A phenylalanine sits in the middle of this site on a PerC family transcriptional regulator from Gammaproteobacteria, with further nonpolar side chains and charged patches around it. The binder is a helical minibinder of 70 residues.

Target sequence: MSLMKTLEMFIADNPGLTSREIADAFSNFSIDSVQRTVCRLHDFNFTTRELVGSHYRYFAVNASAGCGQPTQRIDTGASDLIKNAKALQEKGLYRRAASLWFEAFQCSDLLTERERCLKERQRCLRQAKSTAKPEGQWFLAGQFNGGH

Starting design: SPLLRELRRIAERLVDANPLSNAAIREIMYRLAEIVDRRTESERERDRILDELFDIMYDVMIEKMRRESQ

Here is the predicted structure of the unmutated complex.
């Protein structure tokens, strides 16, 4: 069983933890590797998260009965999701934008719009990776120091 | 990289055989991630390959949608 699947199951059994608290439970892995994998789960919408204070806390996708709804779009069409994804991109919130682009992809009926949503999600995740703090590669703390 | 080429071929077959629902994408990604975990020797190699795998999956899904639009 992969680390990704193991962590998704752990989050489902232990909702509401931060990525650091999750990493502390997996001492056999580096903190950076666990945190990156938790981010990957969220980037593909395999988990959800809420900002509580200054930290995100992670939840299973179908924890609906226990949490109400993290972000529920009742009767929301793809155009509203796209509008909100663009607004988040403009603020530099690329991982949040990527999540909305993927939701738009899932609910869109227009093939060209679906293709656009996947392309924009991929672009946002690349931008998020280029601006993230890659703890395993310190010289990439948001960008290459030697290459900029 | 031979592993990434193999992963792309596997992803193409799995995506072609399945709908692009959240459940199917999740299952495909977990099957590919298990191959990566089994075939890499370090956390750094695993993480590097997984990051590239995400890009490959998006390309494969887009290609499938383009074929289905015809």
């Amino acid at each position: 069983m992969s680390l990704m699947k193991t962590l998704e199951m752990f989050i489902a059994d232990n909702p509401g933890l931060t990525s650091r608290e999750i990493a502390d439970a997996f001492s056999n892995f580096s903190i950076d590797s666990v945190q990156r994998t938790v981010c990957r789960l969220h980037d593909f919408n395999f988990t959800t998260r809420e900002l509580v204070g200054s930290h995100y806390r992670y939840f299973a996708v179908n924890a609906s009965a226990g949490c109400g709804q993290p972000t529920q779009r009742i009767d929301t069409g793809a155009s509203d999701l796209i509008k909100n994804a663009k607004a988040l991109q403009e603020k530099g919130l690329y991982r949040r934008a990527a999540s909305l682009w993927f939701e738009a992809f899932q609910c869109s009926d227009l093939l060209t719009e679906r293709e656009r949503c996947l392309k924009e999600r991929q672009r946002c995740l690349r931008q998020a990776k280029s601006t993230a703090k890659p703890e395993g590669q310190w010289f990439l703390a948001g960008q290459f120091n030697g290459g900029h | 990289s031979p592993l990434l080429r193999e992963l792309r071929r596997i992803a193409e077959r799995l995506v072609d055989a399945n709908p692009l629902s959240n459940a199917a994408i999740r299952e495909i990604m977990y099957r590919l991630a298990e191959i990566v975990d089994r075939r890499t020797e370090s956390e750094r190699e695993r993480d590097r390959i997984l990051d590239e795998l995400f890009d490959i999956m998006y390309d494969v899904m887009i290609e499938k949608m383009r074929r289905e639009s015809q």

Every structure, and the effect of every replacement, is inferred from computational prediction rather than measured. The central phenylalanine is target F44, and the binder's second and third helices both lie against it.

Step 1 is M29->L + E34->P, in helix 2. Binder M29 rests on target F44 and F46, while E34 only grazes target M1 and S2. Carrying this pair, the binder forms a weaker predicted interaction than the start, which remains the working design. No reliable pose emerges. Proline probably disturbs the helix, though leucine may also fit the two rings poorly.

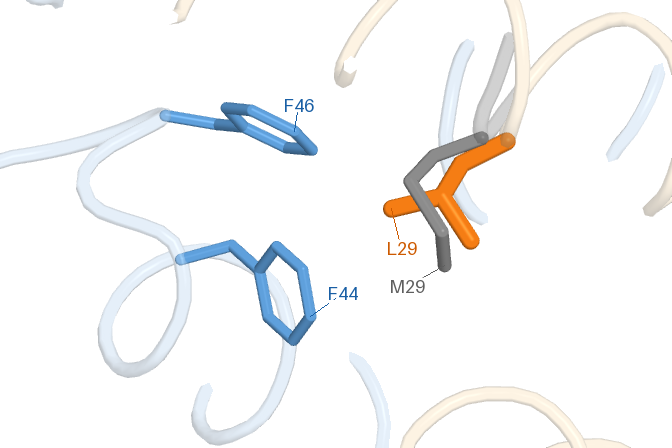
M29->L beside target F44 and F46, with the old side chain gray, the new one orange and target residues blue. Here and below, any dashes link polar atoms that lie close in one sampled model; the description keeps to bonds found in a majority of the models.

Step 2 is Y30->F + E34->Y. Binder Y30 lies among target M4, K5, E8, L41 and F46 and hydrogen-bonds to E8; E34 is peripheral. In summary, the change is predicted to be neutral, and it is not kept. F30 retains the same neighbors without the hydrogen bond, and Y34 hardly reaches the target. The ring at 30 seems to matter more than its hydroxyl.

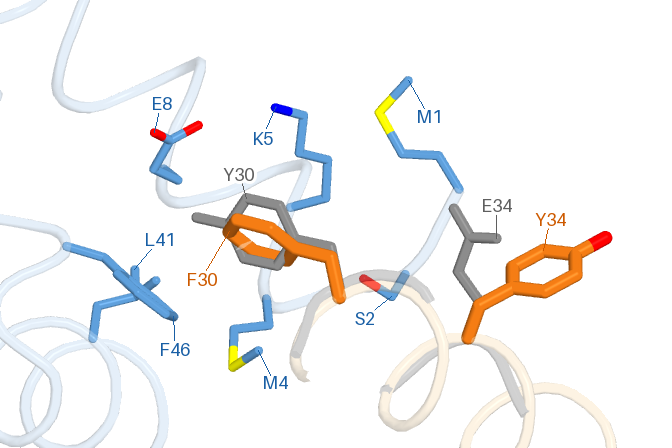
Y30->F + E34->Y with target M1, S2, M4, K5, E8, L41 and F46.

Step 3, M29->Q + E34->F, again replaces the methionine on target F44 and F46 and the glutamate at the rim. This variant is dropped, with far worse predicted binding. It cannot be placed on the target with confidence. A polar amide is plausibly a poor partner for two aromatic rings, but F34 may share the blame.

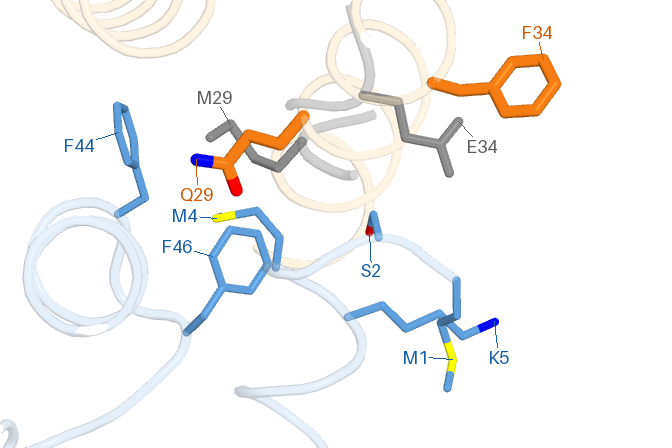
M29->Q + E34->F near target M1, S2, F44 and F46.

Step 4 is R26->K + M65->L. In helix 2, R26 forms a salt bridge with target E8 and touches F46; in helix 3, M65 meets target F105, R114 and E115. With both introduced, the computed verdict is improvement, and this becomes the working design. K26 keeps the salt bridge and also leans on target E8, while L65 trades target F105 for L118. Either adjustment could make the fit snugger.

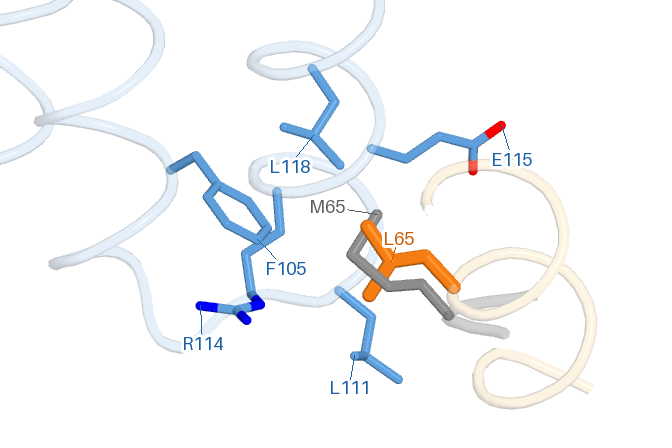
M65->L among target F105, L111, R114, E115 and L118.

Step 5 is E43->T + D47->G, early in helix 3. E43 hydrogen-bonds to target S30 and touches F29 and S33; binder D47 bonds to target S33 and pairs with R40. Modelled binding deteriorates sharply against the working design. T43 still touches target F29 and reaches the N28 backbone, but G47 makes almost no contact. The lost polar network and glycine's weak helix propensity are both likely costs.

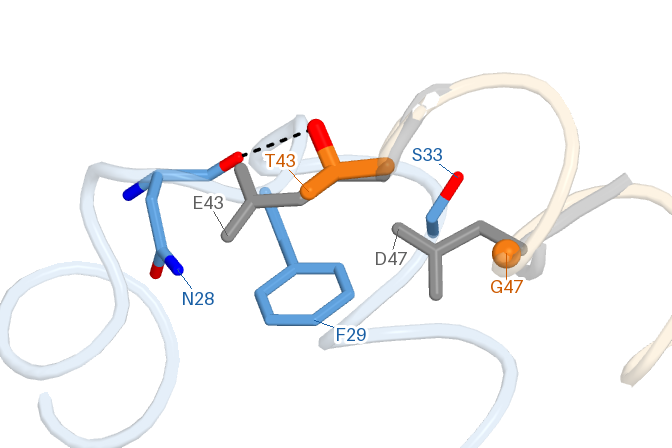
E43->T + D47->G near target N28, F29 and S33, with the old binder laid onto the new pose.

Step 6 is L20->M + K26->F. The binder's loop residue L20 touches target F105, and K26 spans target E8 and F46. This version falls far short of the working design in predicted binding and has no dependable pose. Phenylalanine cannot pair with the charge of target E8, a reasonable explanation, although the loop replacement is not tested separately.

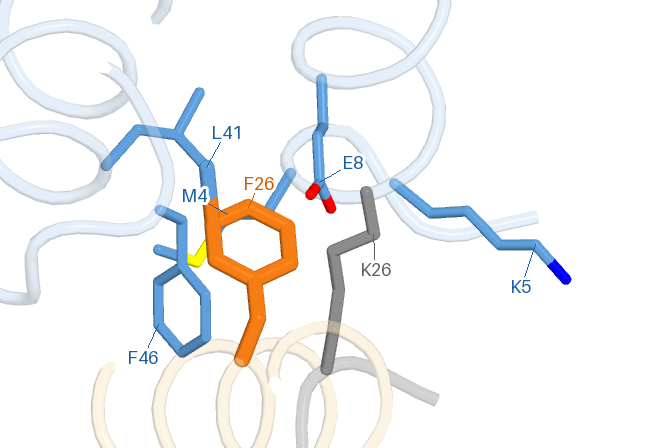
K26->F with target M4, K5, E8, L41 and F46.

Step 7 is D37->N + R46->E. D37, in helix 2, touches target S2 and hydrogen-bonds to the L3 backbone; R46, in helix 3, touches target F29 and bonds to S33. With these replacements, the modelled interaction is weaker than the working design's. Neither new residue holds a lasting contact, which suggests that at least one of these polar anchors is useful.

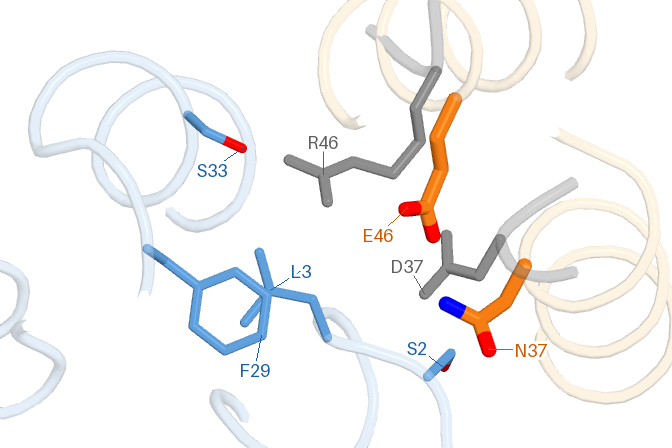
D37->N + R46->E with target S2, L3, F29 and S33.

Step 8 is F54->S + M57->F, midway along helix 3. F54 contacts target M4, R40 and F44, and binder M57 also meets F44. The prediction amounts to a large improvement, and both are carried forward. S54 and F57 each touch target F44, and binder M29 now reaches target M4. Moving the aromatic bulk one helical turn may let the helices settle better around F44, though neither replacement can be credited alone.

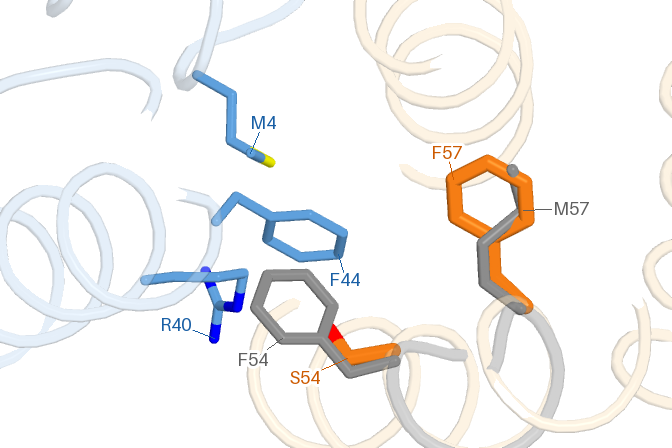
F54->S + M57->F beside target M4, R40 and F44.

Step 9 is Y30->W + I62->E. Y30 occupies its niche by target M4 and E8, and I62, in helix 3, lies against target L118 and K119. The variant is discarded, as it is expected to bind worse. W30 keeps the packing but lacks the hydrogen bond, and E62 touches only target K119. Since that bond looks dispensable in step 2, tryptophan's bulk or the lost nonpolar contact with target L118 is the likelier cause.

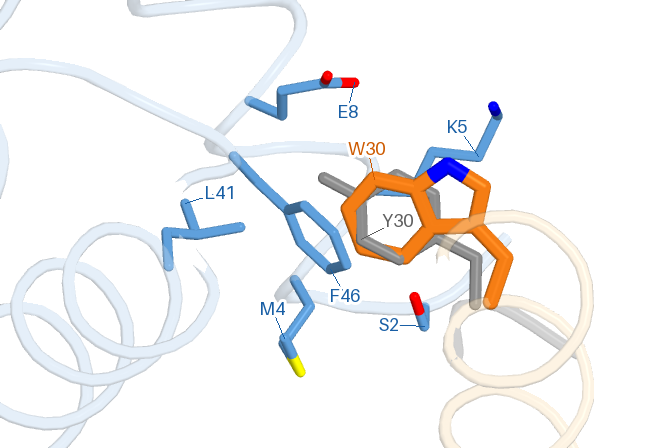
Y30->W among target S2, M4, K5, E8, L41 and F46.

Step 10 is L50->D + L65->W, both in helix 3. L50 leans on target R40, and L65 on target R114, E115 and L118. Once they are introduced, the predicted verdict is severe impairment. D50 gains a salt bridge to target R40, W65 meets target L111 instead of L118, and binder R66 loses its bridge to target E115. The new charge pair apparently cannot offset removing one leucine and crowding the other's place.

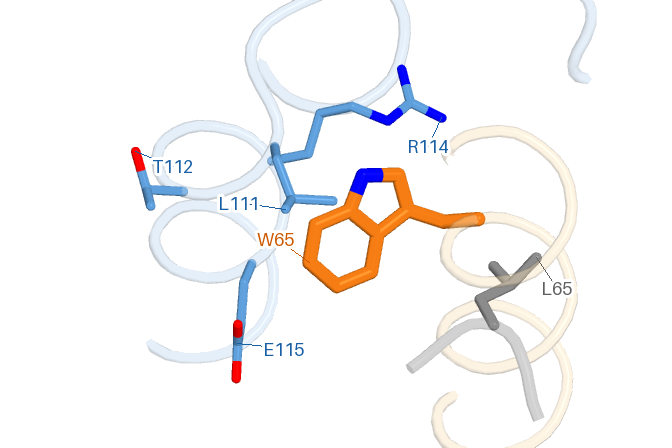
L65->W near target L111, T112, R114 and E115, with the old binder laid onto the new pose.

Step 11, K26->N + D37->A, replaces the helix 2 partners of target E8 and of the target's L3 backbone. Computed binding drops steeply from the working design, leaving no trustworthy pose. Asparagine has no charge and alanine's side chain cannot hydrogen-bond, so the helix probably loses two tethers at once.

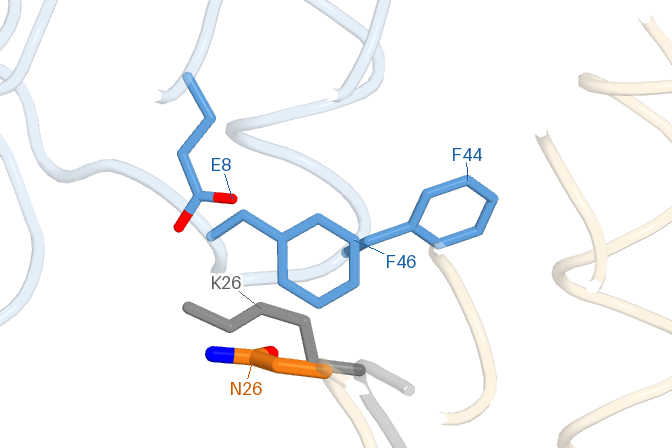
K26->N with target E8, F44 and F46.

Step 12 is Y30->K + I62->N, replacing the ring near target M4 and L41 and the branched side chain on target L118 and K119. In the prediction, this binder greatly underperforms the working design. It shifts on the target: K30 touches only target F46, N62 merely brushes its neighbors, and K26 leaves target E8. Nonpolar packing at one or both positions seems to hold the binder in register.

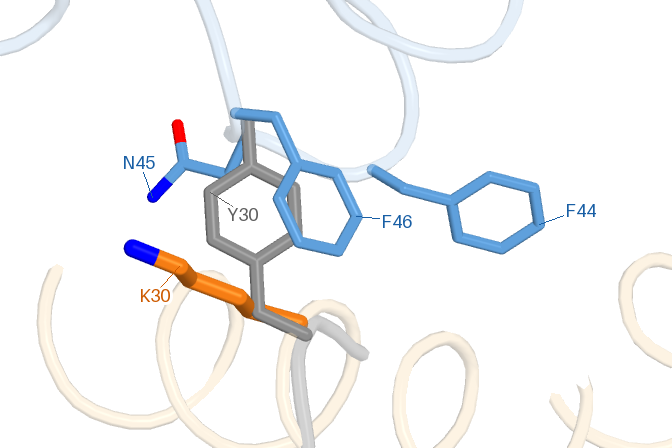
Y30->K near target F44, N45 and F46, with the old binder laid onto the new pose.

Step 13 is Y58->K + R66->E, in helix 3. Y58 contacts target F44, F102, L118, R121 and Q122; binder R66 pairs with target E115 but sits near the like charge of K119. Carrying both, the binder is modelled to interact more weakly. K58 keeps target F44, F102 and R121, while E66 touches target Q122. A lysine between aromatic rings and an arginine is probably unfavorable.

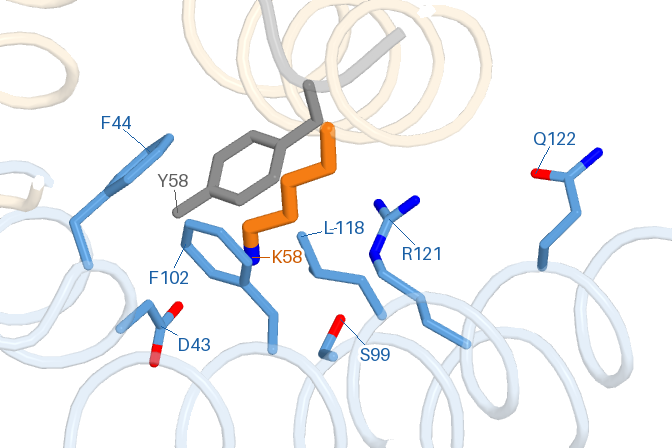
Y58->K among target F44, F102, L118, R121 and Q122.

Step 14 is Y58->A + R66->E, replacing the same broadly contacting tyrosine and the same partner of target E115. The computed result is an improvement, giving a new working design. A58 touches only target Q122. E66 bridges to target K119, though close to E115, and binder D55 gains a bridge to target K129. Only position 58 differs from step 13, so alanine is favored over lysine, perhaps because a small, neutral residue lets the helix seat better.

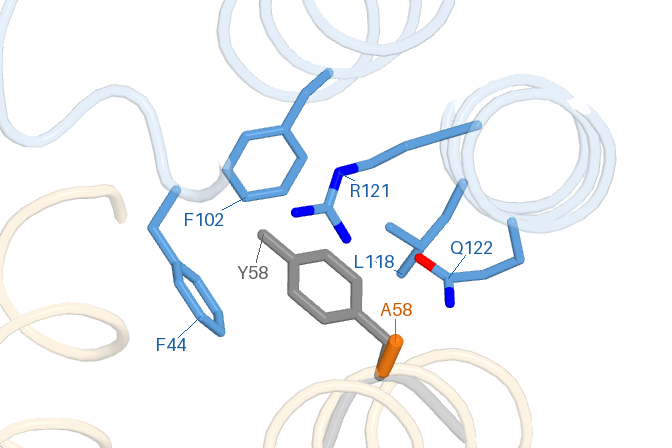
Y58->A with target F44, F102, L118, R121 and Q122.

Step 15 is N22->S + A58->R. N22, in helix 2, touches target Q106, and A58 touches target Q122. The variant is set aside for worse predicted binding. S22 has no stable partner, R58 presses against the like-charged target R121, and binder D55 loses its bonds to target Q122 and K129. Repulsion would agree with step 13, although S22 may contribute.

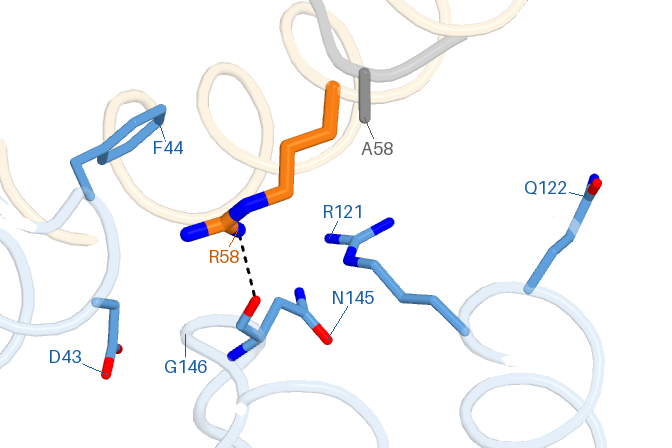
A58->R near target D43, F44, R121 and Q122.

Step 16 is K26->R + E66->R, at residues that pair with target E8 and K119, respectively. With both in place, the verdict for modelled binding is essentially no change, so the working design stays. R26 keeps the bridge to target E8, and R66 pairs with target E115. The target offers both charges near position 66, so either sign may find one attraction and one repulsion.

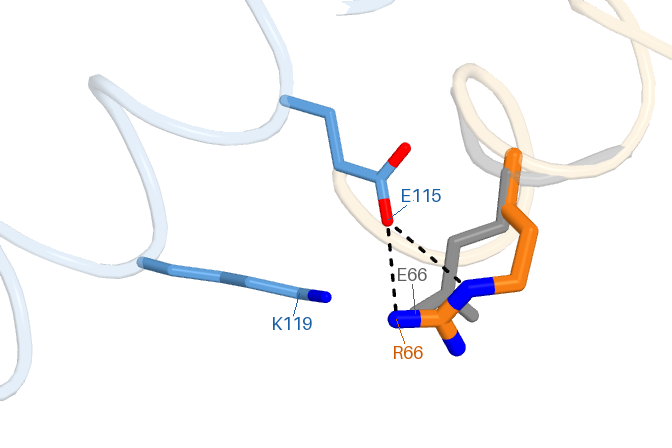
E66->R with target E115 and K119.

Step 17 is M29->L + L65->M. M29 touches target M4, F44 and F46, and L65 touches target R114 and E115. Predicted binding declines relative to the working design. L29 loses target M4, while M65 adds target F105, L111 and L118, so wider contact does not ensure a gain. Leucine's shorter reach at 29 would also fit step 1, but neither step isolates it.

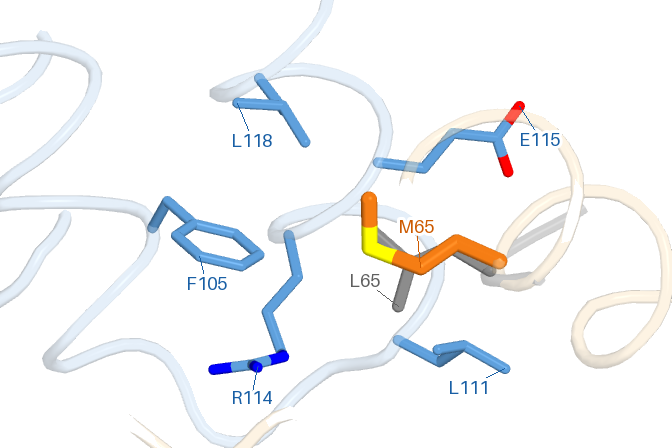
L65->M among target F105, L111, R114, E115 and L118.

The best design overall comes from step 14. It carries R26->K + F54->S + M57->F + Y58->A + M65->L + R66->E, has a confidently modelled interface, and is predicted to bind far better than the start.

Final design: SPLLRELRRIAERLVDANPLSNAAIKEIMYRLAEIVDRRTESERERDRILDELSDIFADVMIEKLERESQ

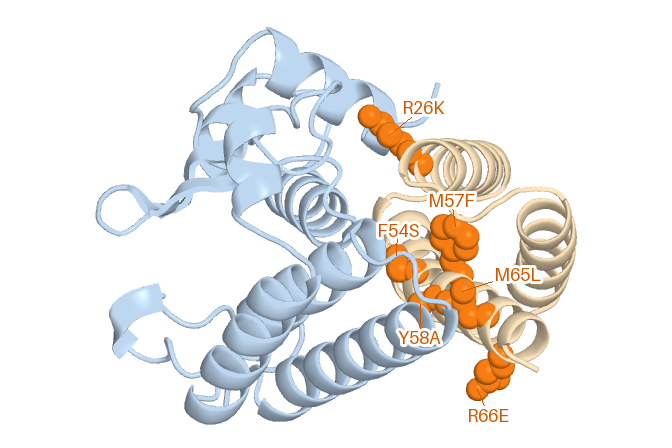
The final complex, with the target pale blue, the binder pale orange and side chains that differ from the start as orange spheres.

The predictions favor a binder that surrounds target F44 with well-placed bulk: flexible methionine at 29, a small residue at 54 together with phenylalanine at 57, and alanine at 58. On either side, they favor tyrosine or phenylalanine at binder position 30, and aliphatic side chains at 50, 62 and 65. Since replacements come in pairs, most single-position preferences remain inferences.

Around that core, the favored designs have lysine or arginine at 26 for target E8, aspartate at 37 for the target's L3 backbone, and binder E43, R46, D47 and D51 facing target S30, S33, R36 and R40. Position 66 appears to accept either charge. The predictions argue against proline or glycine within the contact helices, positive charge at 58, tryptophan at 30 or 65, and polar replacements for the packing residues at 29, 30, 50 and 62.